The target is a PadR family transcriptional regulator from bacteria, and the binder is an 82-residue minibinder.

Target sequence: MLILSLVEDRARHGYEIGKLIEARSGGRLTFALPTLYPTLLRLENRGLIKGRWVEKAGERERCFYRLTPEGRRVLAEQRATWKAYIEAVNAVMEPTRA

Starting binder, the first current lead: SARLRRRLKREAMRLFDEYAFKHRGNKELPLLFFQALPLFMLAIGPADDEAEDDDDEGDPADDALDEALFREFQANLRRIAQ

Predicted starting complex, target first:
């Protein structure tokens, strides 16, 4: 969900995705690069994101990922599912009107 | 393997519920918890119900990634709960 949300608007390279996750959570939520890059490949393999290599006049290749139409559908489904799950958890954990 | 992924997802949900219950009074935690679990679930991928017949395992590297993702999820929950 968070990865897909970050690339919903525009393509982003993998390093930027990891940095944005960390920055938006104030450093409390991290996605280490050794797990982040294989995860991005897995999501691409499933058709949820699409990577494009952008080669500049240097050696630094950057793979930019964008959301596919199928990825948008999955993102919407995950948002609904997690919203319902969190509401159920909150309802159970709300003690009452005390 | 599909079995491993299913097991790790179940354990992740149980761990998430435990932390959410223990910290239910902290307003900042619900927002961060909301992001940690979906991040893990997306990274693992959807569970395959028809994975009764595992293809005799996928790649050991796939299993290693799944376990690393779960450990990272645990670390994130601990960090958020502090």

The structures, contacts and binding effects described here are all computed estimates, not measurements, and only experiments could confirm them.

The first step makes two replacements in the binder: A to F at position 20, on helix 1, and P to Q at position 38, on helix 2. A20 lies only loosely against the target's V89 and M93, while P38 sits against M1 and W82. Predicted affinity is higher, and the pair becomes the current lead. F20 still has only a light contact with M93. Q38 now hydrogen-bonds through its side chain to the backbone of the target's Q78, which proline's side chain cannot do. That may help, but the two replacements are not separated.

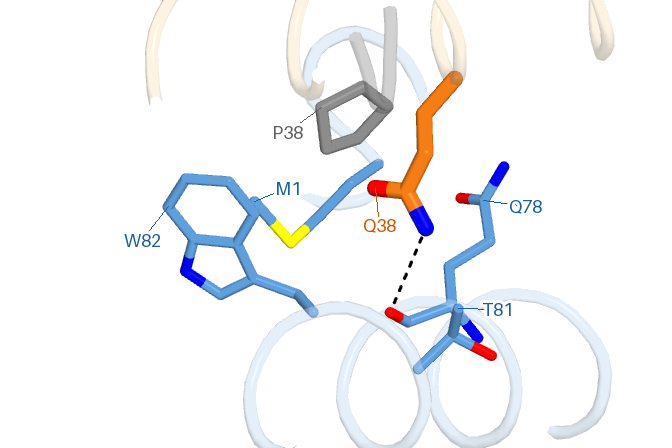
P to Q at position 38, with the old side chain in gray, the new one in orange and the target's M1, Q78, T81 and W82 in blue. The close-ups each come from a single predicted structure, whose polar contacts are dashed; some don't hold up in repeat predictions, and the text doesn't count them.

The next step is a single replacement, F to L at position 33 on helix 2. F33 has no steady contact with the target. The new design ranks higher and becomes the current lead. L33 makes no steady contact either, so its own contacts cannot explain the gain. Small shifts appear elsewhere: the binder's F16 settles on Y85 and F20 on V89, while P30 loses a backbone hydrogen bond to Y85.

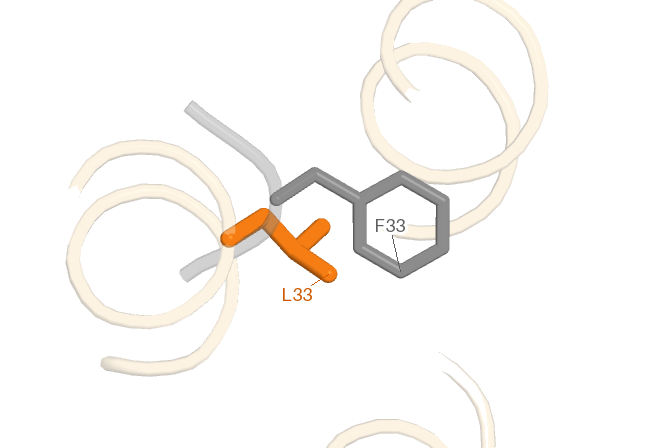
F to L at position 33, where no target residue is close enough to be drawn.

Three replacements come together next: F to L at position 34 (helix 2), L to K at position 65 and I to L at position 80 (both helix 3). F34 rests on the target's W82 and Y85, L65 on T35, P38 and R42, and I80 on R28 and L29. Predicted affinity is far lower, and the current lead stays. The model gives no dependable placement for this complex, so new contacts cannot be read. One plausible factor is K65, which would bring a positive charge towards the target's R42.

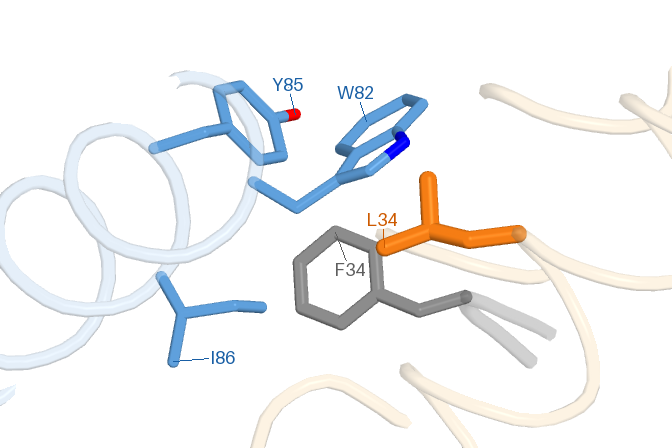
F to L at position 34, near the target's W82, Y85 and I86.

The following step replaces P with V at position 30 and F with H at position 34, both on helix 2. P30 has no steady contact, and F34 lies on the target's W82 and Y85. The design ranks higher and takes over as the current lead. V30 now packs against V89 and M93, and its backbone hydrogen-bonds to Y85. H34, still aromatic, keeps both of F34's contacts. The new nonpolar contacts at position 30 are a likely contributor, though the pair was tested only together.

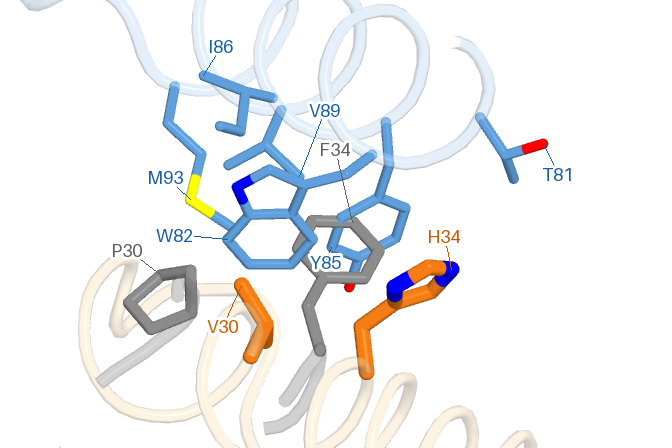
P to V at position 30 and F to H at position 34, near the target's T81, W82, Y85, I86, V89 and M93.

Two neighbours on helix 3 change in the next step: R to A at position 79 and I to E at position 80. R79 lies along the target's R28 and hydrogen-bonds to T30; I80 covers R28 and L29. Predicted affinity is far lower, so the lead is kept. A79 has no steady contact. E80 gains a salt bridge, an attraction between opposite charges, with R28, but loses its contact with L29. Perhaps one new charge pair does not repay the nonpolar contact given up.

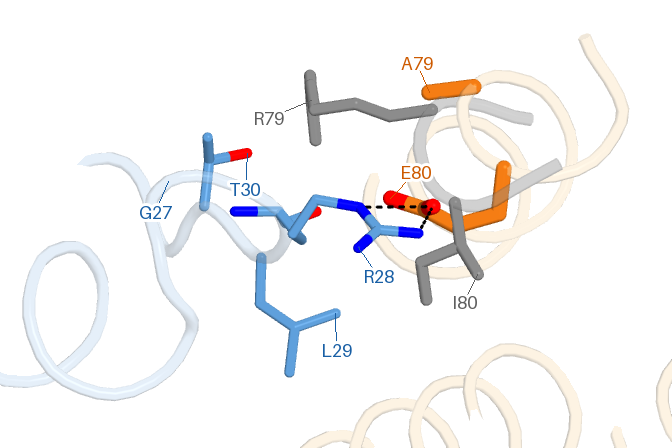
R to A at position 79 and I to E at position 80, near the target's G27, R28, L29 and T30.

Position 80 is then changed alone, I to L. In the current lead, I80 again covers the target's R28 and L29. The result is level with the lead, which stays in place. L80 keeps both contacts, and its backbone adds a hydrogen bond to R28. The two side chains are equally greasy and similar in size, which probably explains the small effect.

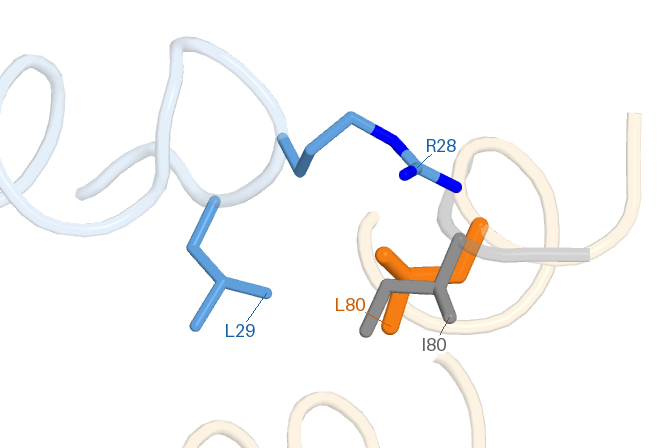
I to L at position 80, beside the target's R28 and L29.

Another single replacement follows, A to T at position 43 on helix 2. A43 sits against the target's F31 and T39, and its backbone hydrogen-bonds to R42. The variant ranks lower and is not carried forward. T43 keeps all of those contacts, but the binder's L39 loses its hold on I21. The bulkier side chain may disturb the packing around it.

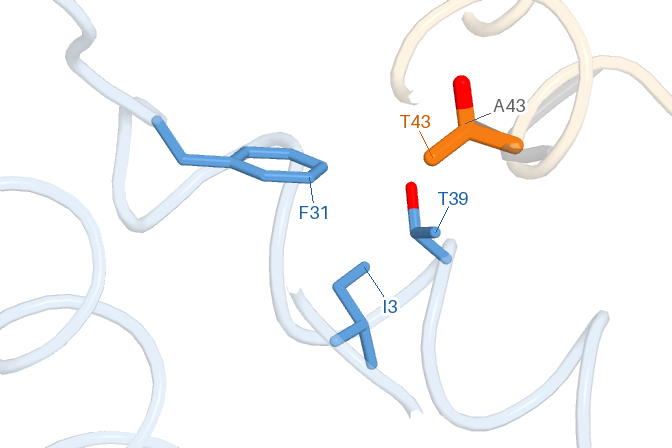
A to T at position 43, near the target's I3, F31 and T39.

The next step combines N to A at position 26 (a loop), I to Y at position 44 (helix 2) and A to R at position 68 (helix 3). All three old residues sit at the margin, with slight contacts to the target's M93, R42 and T35 respectively. Predicted affinity falls far below that of the lead, which remains. No reliable pose is available, so the loss cannot be assigned to any one replacement. Both Y44 and R68 are much larger than what they replace, which may be part of the problem.

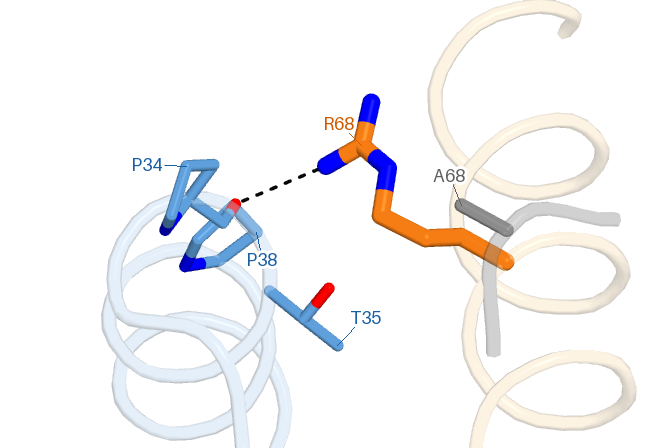
A to R at position 68, near the target's P34, T35 and P38.

Now R becomes V at position 24, in a loop, and L becomes N at position 39, on helix 2. R24 only grazes the target's M93, whereas L39 is well packed against L2, I3, I21 and F31. The pair ranks about even with the current lead, which is retained. V24 still grazes M93, and N39 has only light contact with M1, L2 and I3. Gains elsewhere, including a hydrogen bond from the binder's Q38 to the backbone of Q78, may offset the lost packing.

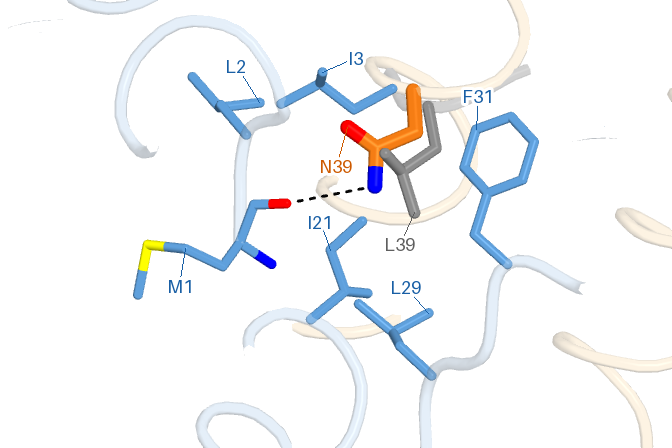
L to N at position 39, near the target's M1, L2, I3, I21, L29 and F31.

Three replacements follow: H to F at position 34 (helix 2), L to E at position 65 and N to F at position 76 (both helix 3). H34 lies on the target's W82 and Y85, and L65 on T35, P38 and R42. N76 touches L29 and hydrogen-bonds through its side chain to the backbone of T30. The trio ranks far lower, leaving the lead unchanged. The pose is too uncertain to interpret. Phenylalanine cannot make N76's side-chain hydrogen bond, one possible cost among three untested separately.

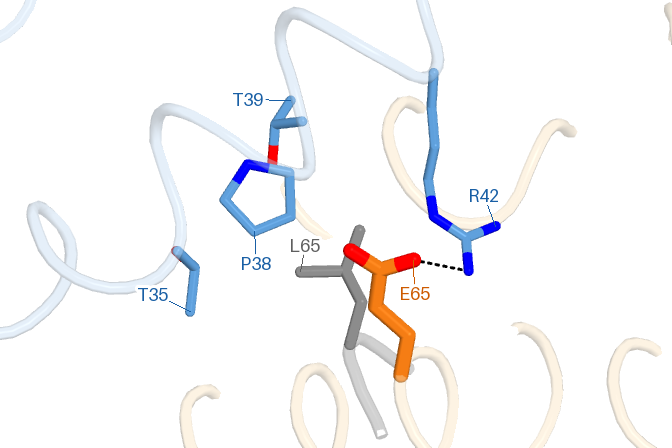
L to E at position 65, near the target's T35, P38, T39 and R42.

On helix 3, L to M at position 69 is paired with I to L at position 80. L69 packs against the target's F31, and I80 against R28 and L29. Predicted affinity is far lower, and the lead holds. M69 keeps F31 and adds T35, while L80 keeps its contacts. Since I to L at position 80 alone made almost no difference, suspicion falls on M69 or on the combination. The contacts at position 69 do not explain the size of the loss.

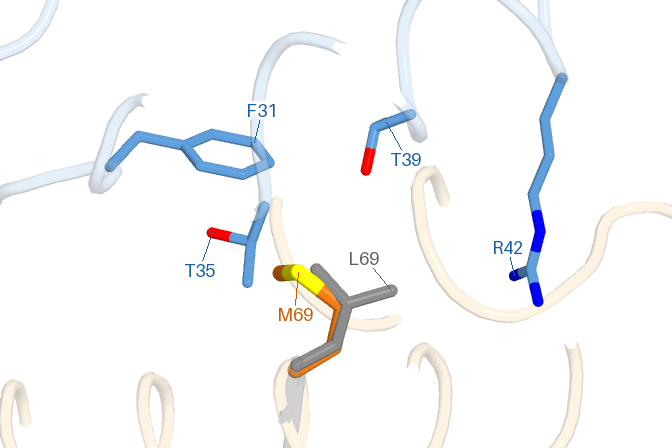
L to M at position 69, near the target's F31, T35, T39 and R42.

The next pair is A to Y at position 43 (helix 2) and I to V at position 80 (helix 3). A43 sits on the target's F31 and T39 with its backbone bonded to R42; I80 covers R28 and L29. The design ranks far lower and is set aside. Y43 adds a contact with I3, but the binder's L39 loses both I3 and I21. V80 keeps only a backbone hydrogen bond to R28. Crowding by the large tyrosine is a reasonable suspicion, though V80 may also contribute.

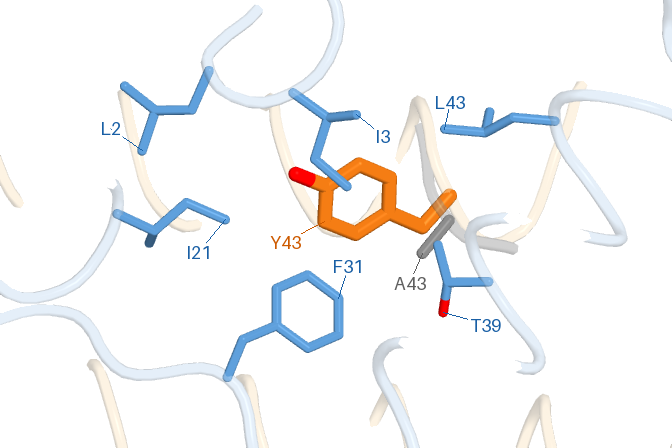
A to Y at position 43, near the target's L2, I3, I21, F31, T39 and L43.

Two leucines on helix 2 are replaced next: L to Y at position 39 and L to F at position 42. L39 packs against the target's L2, I3, I21 and F31; L42 covers I3, L4 and L43, with a backbone hydrogen bond to R46. Predicted affinity is essentially unchanged, so the lead stays. Y39 keeps I3 and F31. F42 keeps L4, L43 and the backbone bond, and reaches L48. Large, mostly nonpolar side chains seem able to share this greasy surface.

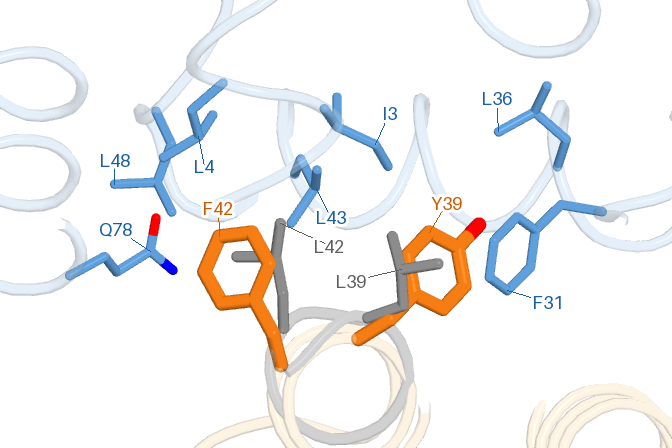
L to Y at position 39 and L to F at position 42, near the target's I3, L4, F31, L36, L43, L48 and Q78.

This step takes I to E at position 44, on helix 2, and R to L at position 79, on helix 3. I44 only brushes the target's R42, while R79 lies on R28 and hydrogen-bonds to T30. The pair ranks lower, and the lead is kept. E44 gains a salt bridge with R42 and packs against R46; L79 packs on R28 and L29 but loses the bond to T30. The added contacts do not account for the drop, and the two effects are not separated.

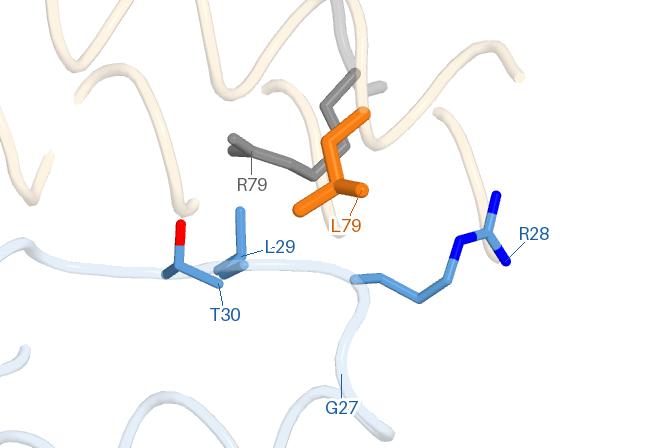
R to L at position 79, near the target's G27, R28, L29 and T30.

Two phenylalanines come in together: A to F at position 43 (helix 2) and D to F at position 62 (helix 3). A43 touches the target's F31 and T39, with a backbone bond to R42, and D62 forms a salt bridge with R42. Predicted affinity is far lower, and neither replacement is kept. F43 adds I3 to its contacts, but F62 merely skims R42. Losing a negative charge opposite an arginine is a likely cost, alongside any crowding at position 43.

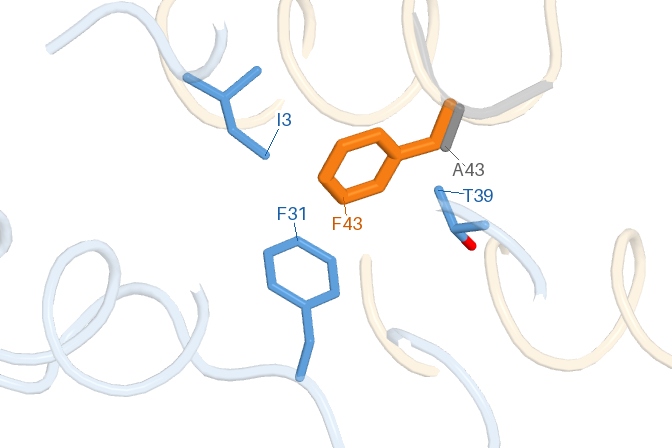
A to F at position 43, near the target's I3, F31 and T39.

A single replacement on helix 3 follows, E to N at position 72. E72 packs against the target's A32 and T35, and its side chain hydrogen-bonds to T35 and to the backbone of A32. The variant ranks lower, and the lead remains. N72 bonds to the backbones of T30 and A32 but no longer touches T35. Asparagine is shorter than glutamate, which may explain the lost reach.

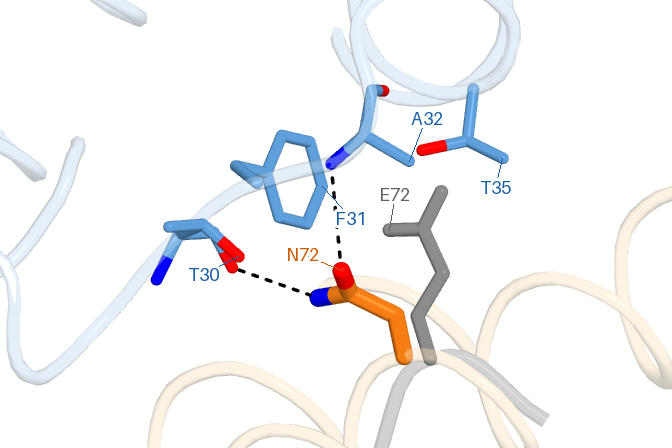
E to N at position 72, near the target's T30, F31, A32 and T35.

Three replacements are combined next: V to L at position 30 and H to F at position 34 (helix 2), and L to V at position 69 (helix 3). V30 packs on the target's V89 and M93 with a backbone bond to Y85, H34 lies on W82 and Y85, and L69 on F31. The trio ranks higher and becomes the current lead. L30 keeps V89 and the backbone bond; F34 covers T81, W82 and Y85; V69 makes only slight contacts. The more greasy F34 may suit this aromatic patch, but the gain belongs to the set.

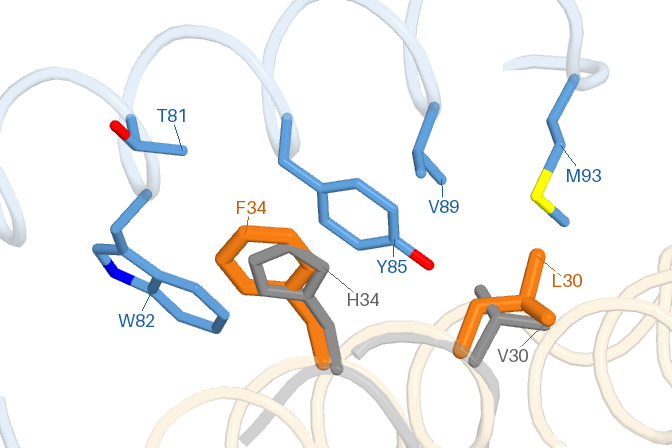
V to L at position 30 and H to F at position 34, near the target's T81, W82, Y85, V89 and M93.

Position 79 on helix 3 is then changed alone, R to E. R79 packs on the target's R28 and T30 and hydrogen-bonds to T30. Predicted affinity is about the same, and the lead is unchanged. E79 has only a slight contact with R28. Placing a negative charge near that arginine, instead of a positive one, may compensate for the lost contacts.

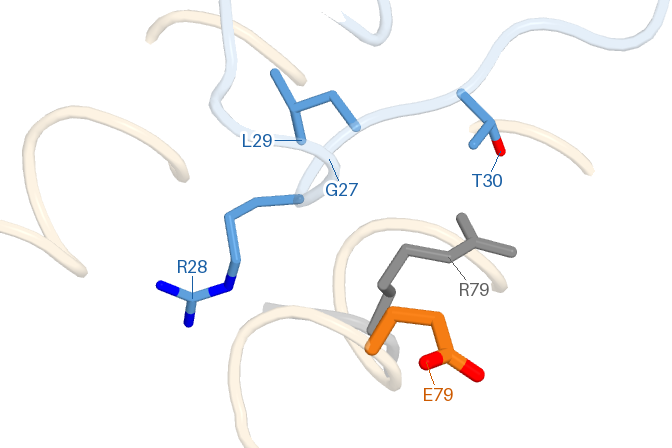
R to E at position 79, near the target's G27, R28, L29 and T30.

The same R to E at position 79 is next joined by L to H at position 65, also on helix 3. L65 packs on the target's P38 and R42, and R79 on R28 and T30. The pair ranks lower and is not adopted. H65 gains hydrogen bonds to T39, R42 and the backbone of T35, while E79 again has little contact. With position 79 nearly neutral alone, H65 is the likelier source of the loss, although its richer contacts do not show why.

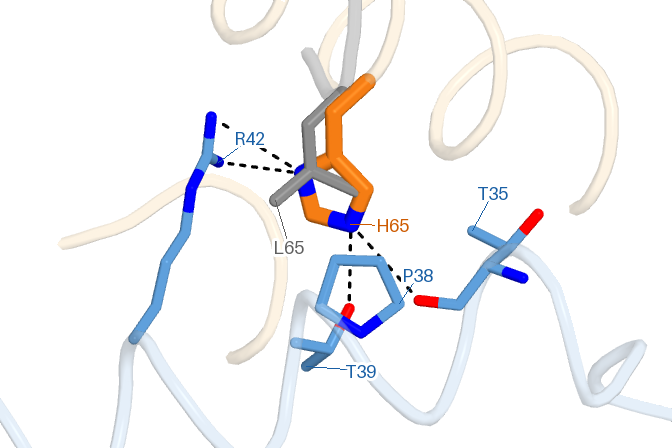
L to H at position 65, near the target's T35, P38, T39 and R42.

The overall best is therefore the lead with L30, F34 and V69, which ranks far higher than the starting design in the computed comparison. It differs from the start by A to F at position 20, P to L at 30, F to L at 33, P to Q at 38 and L to V at 69; position 34 has returned to F.

Final binder: SARLRRRLKREAMRLFDEYFFKHRGNKELLLLLFQALQLFMLAIGPADDEAEDDDDEGDPADDALDEAVFREFQANLRRIAQ

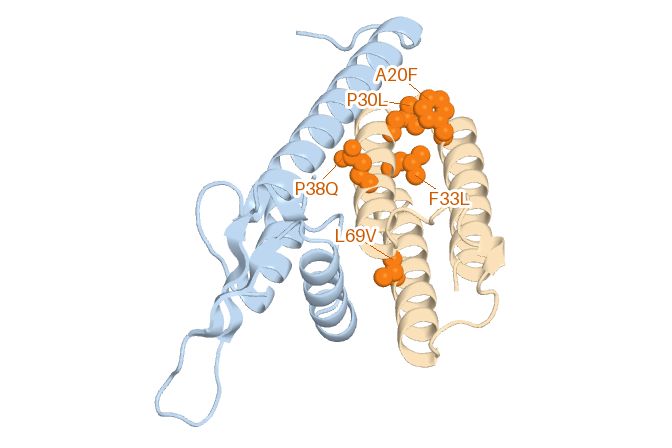
The whole final complex, with the target in pale blue, the binder in pale orange and the side chains that differ from the start as orange spheres.

What this target wants, as far as the predictions show, is a greasy helix 2 flanked by well-placed charges. Binder positions 30, 31 and 34 cover the target's W82, Y85 and V89. They favor nonpolar side chains, with an aromatic one at 34: both F and H appear in leads there, while L was tested only within a set that did badly. Positions 39 and 42 meet I3, L4, F31 and L43. Leucine serves well at both, though each accepted a change in pairs that ranked level. Position 43 should stay small: T alone ranks lower, and the pairs containing Y or F rank far lower.

On helix 3, D62 and D66 pair with the target's R42, and E72 reaches A32 and T35; shortening E72 to N costs predicted affinity. L65 is best left as leucine, since every set containing K, E or H there ranks lower, with H the best isolated. Position 80 favors a nonpolar side chain, I or L, while R79 can become E at little cost. Position 69 carries V in the best design, and M there is suspect.

The predictions advise against bulk at position 43, against polar or charged replacements at 65, and against trusting a new hydrogen bond or salt bridge on its own. E80, E44 and H65 all gained such contacts in designs that ranked lower. L33 teaches the converse: a replacement can help without touching the target, for reasons the contacts do not reveal.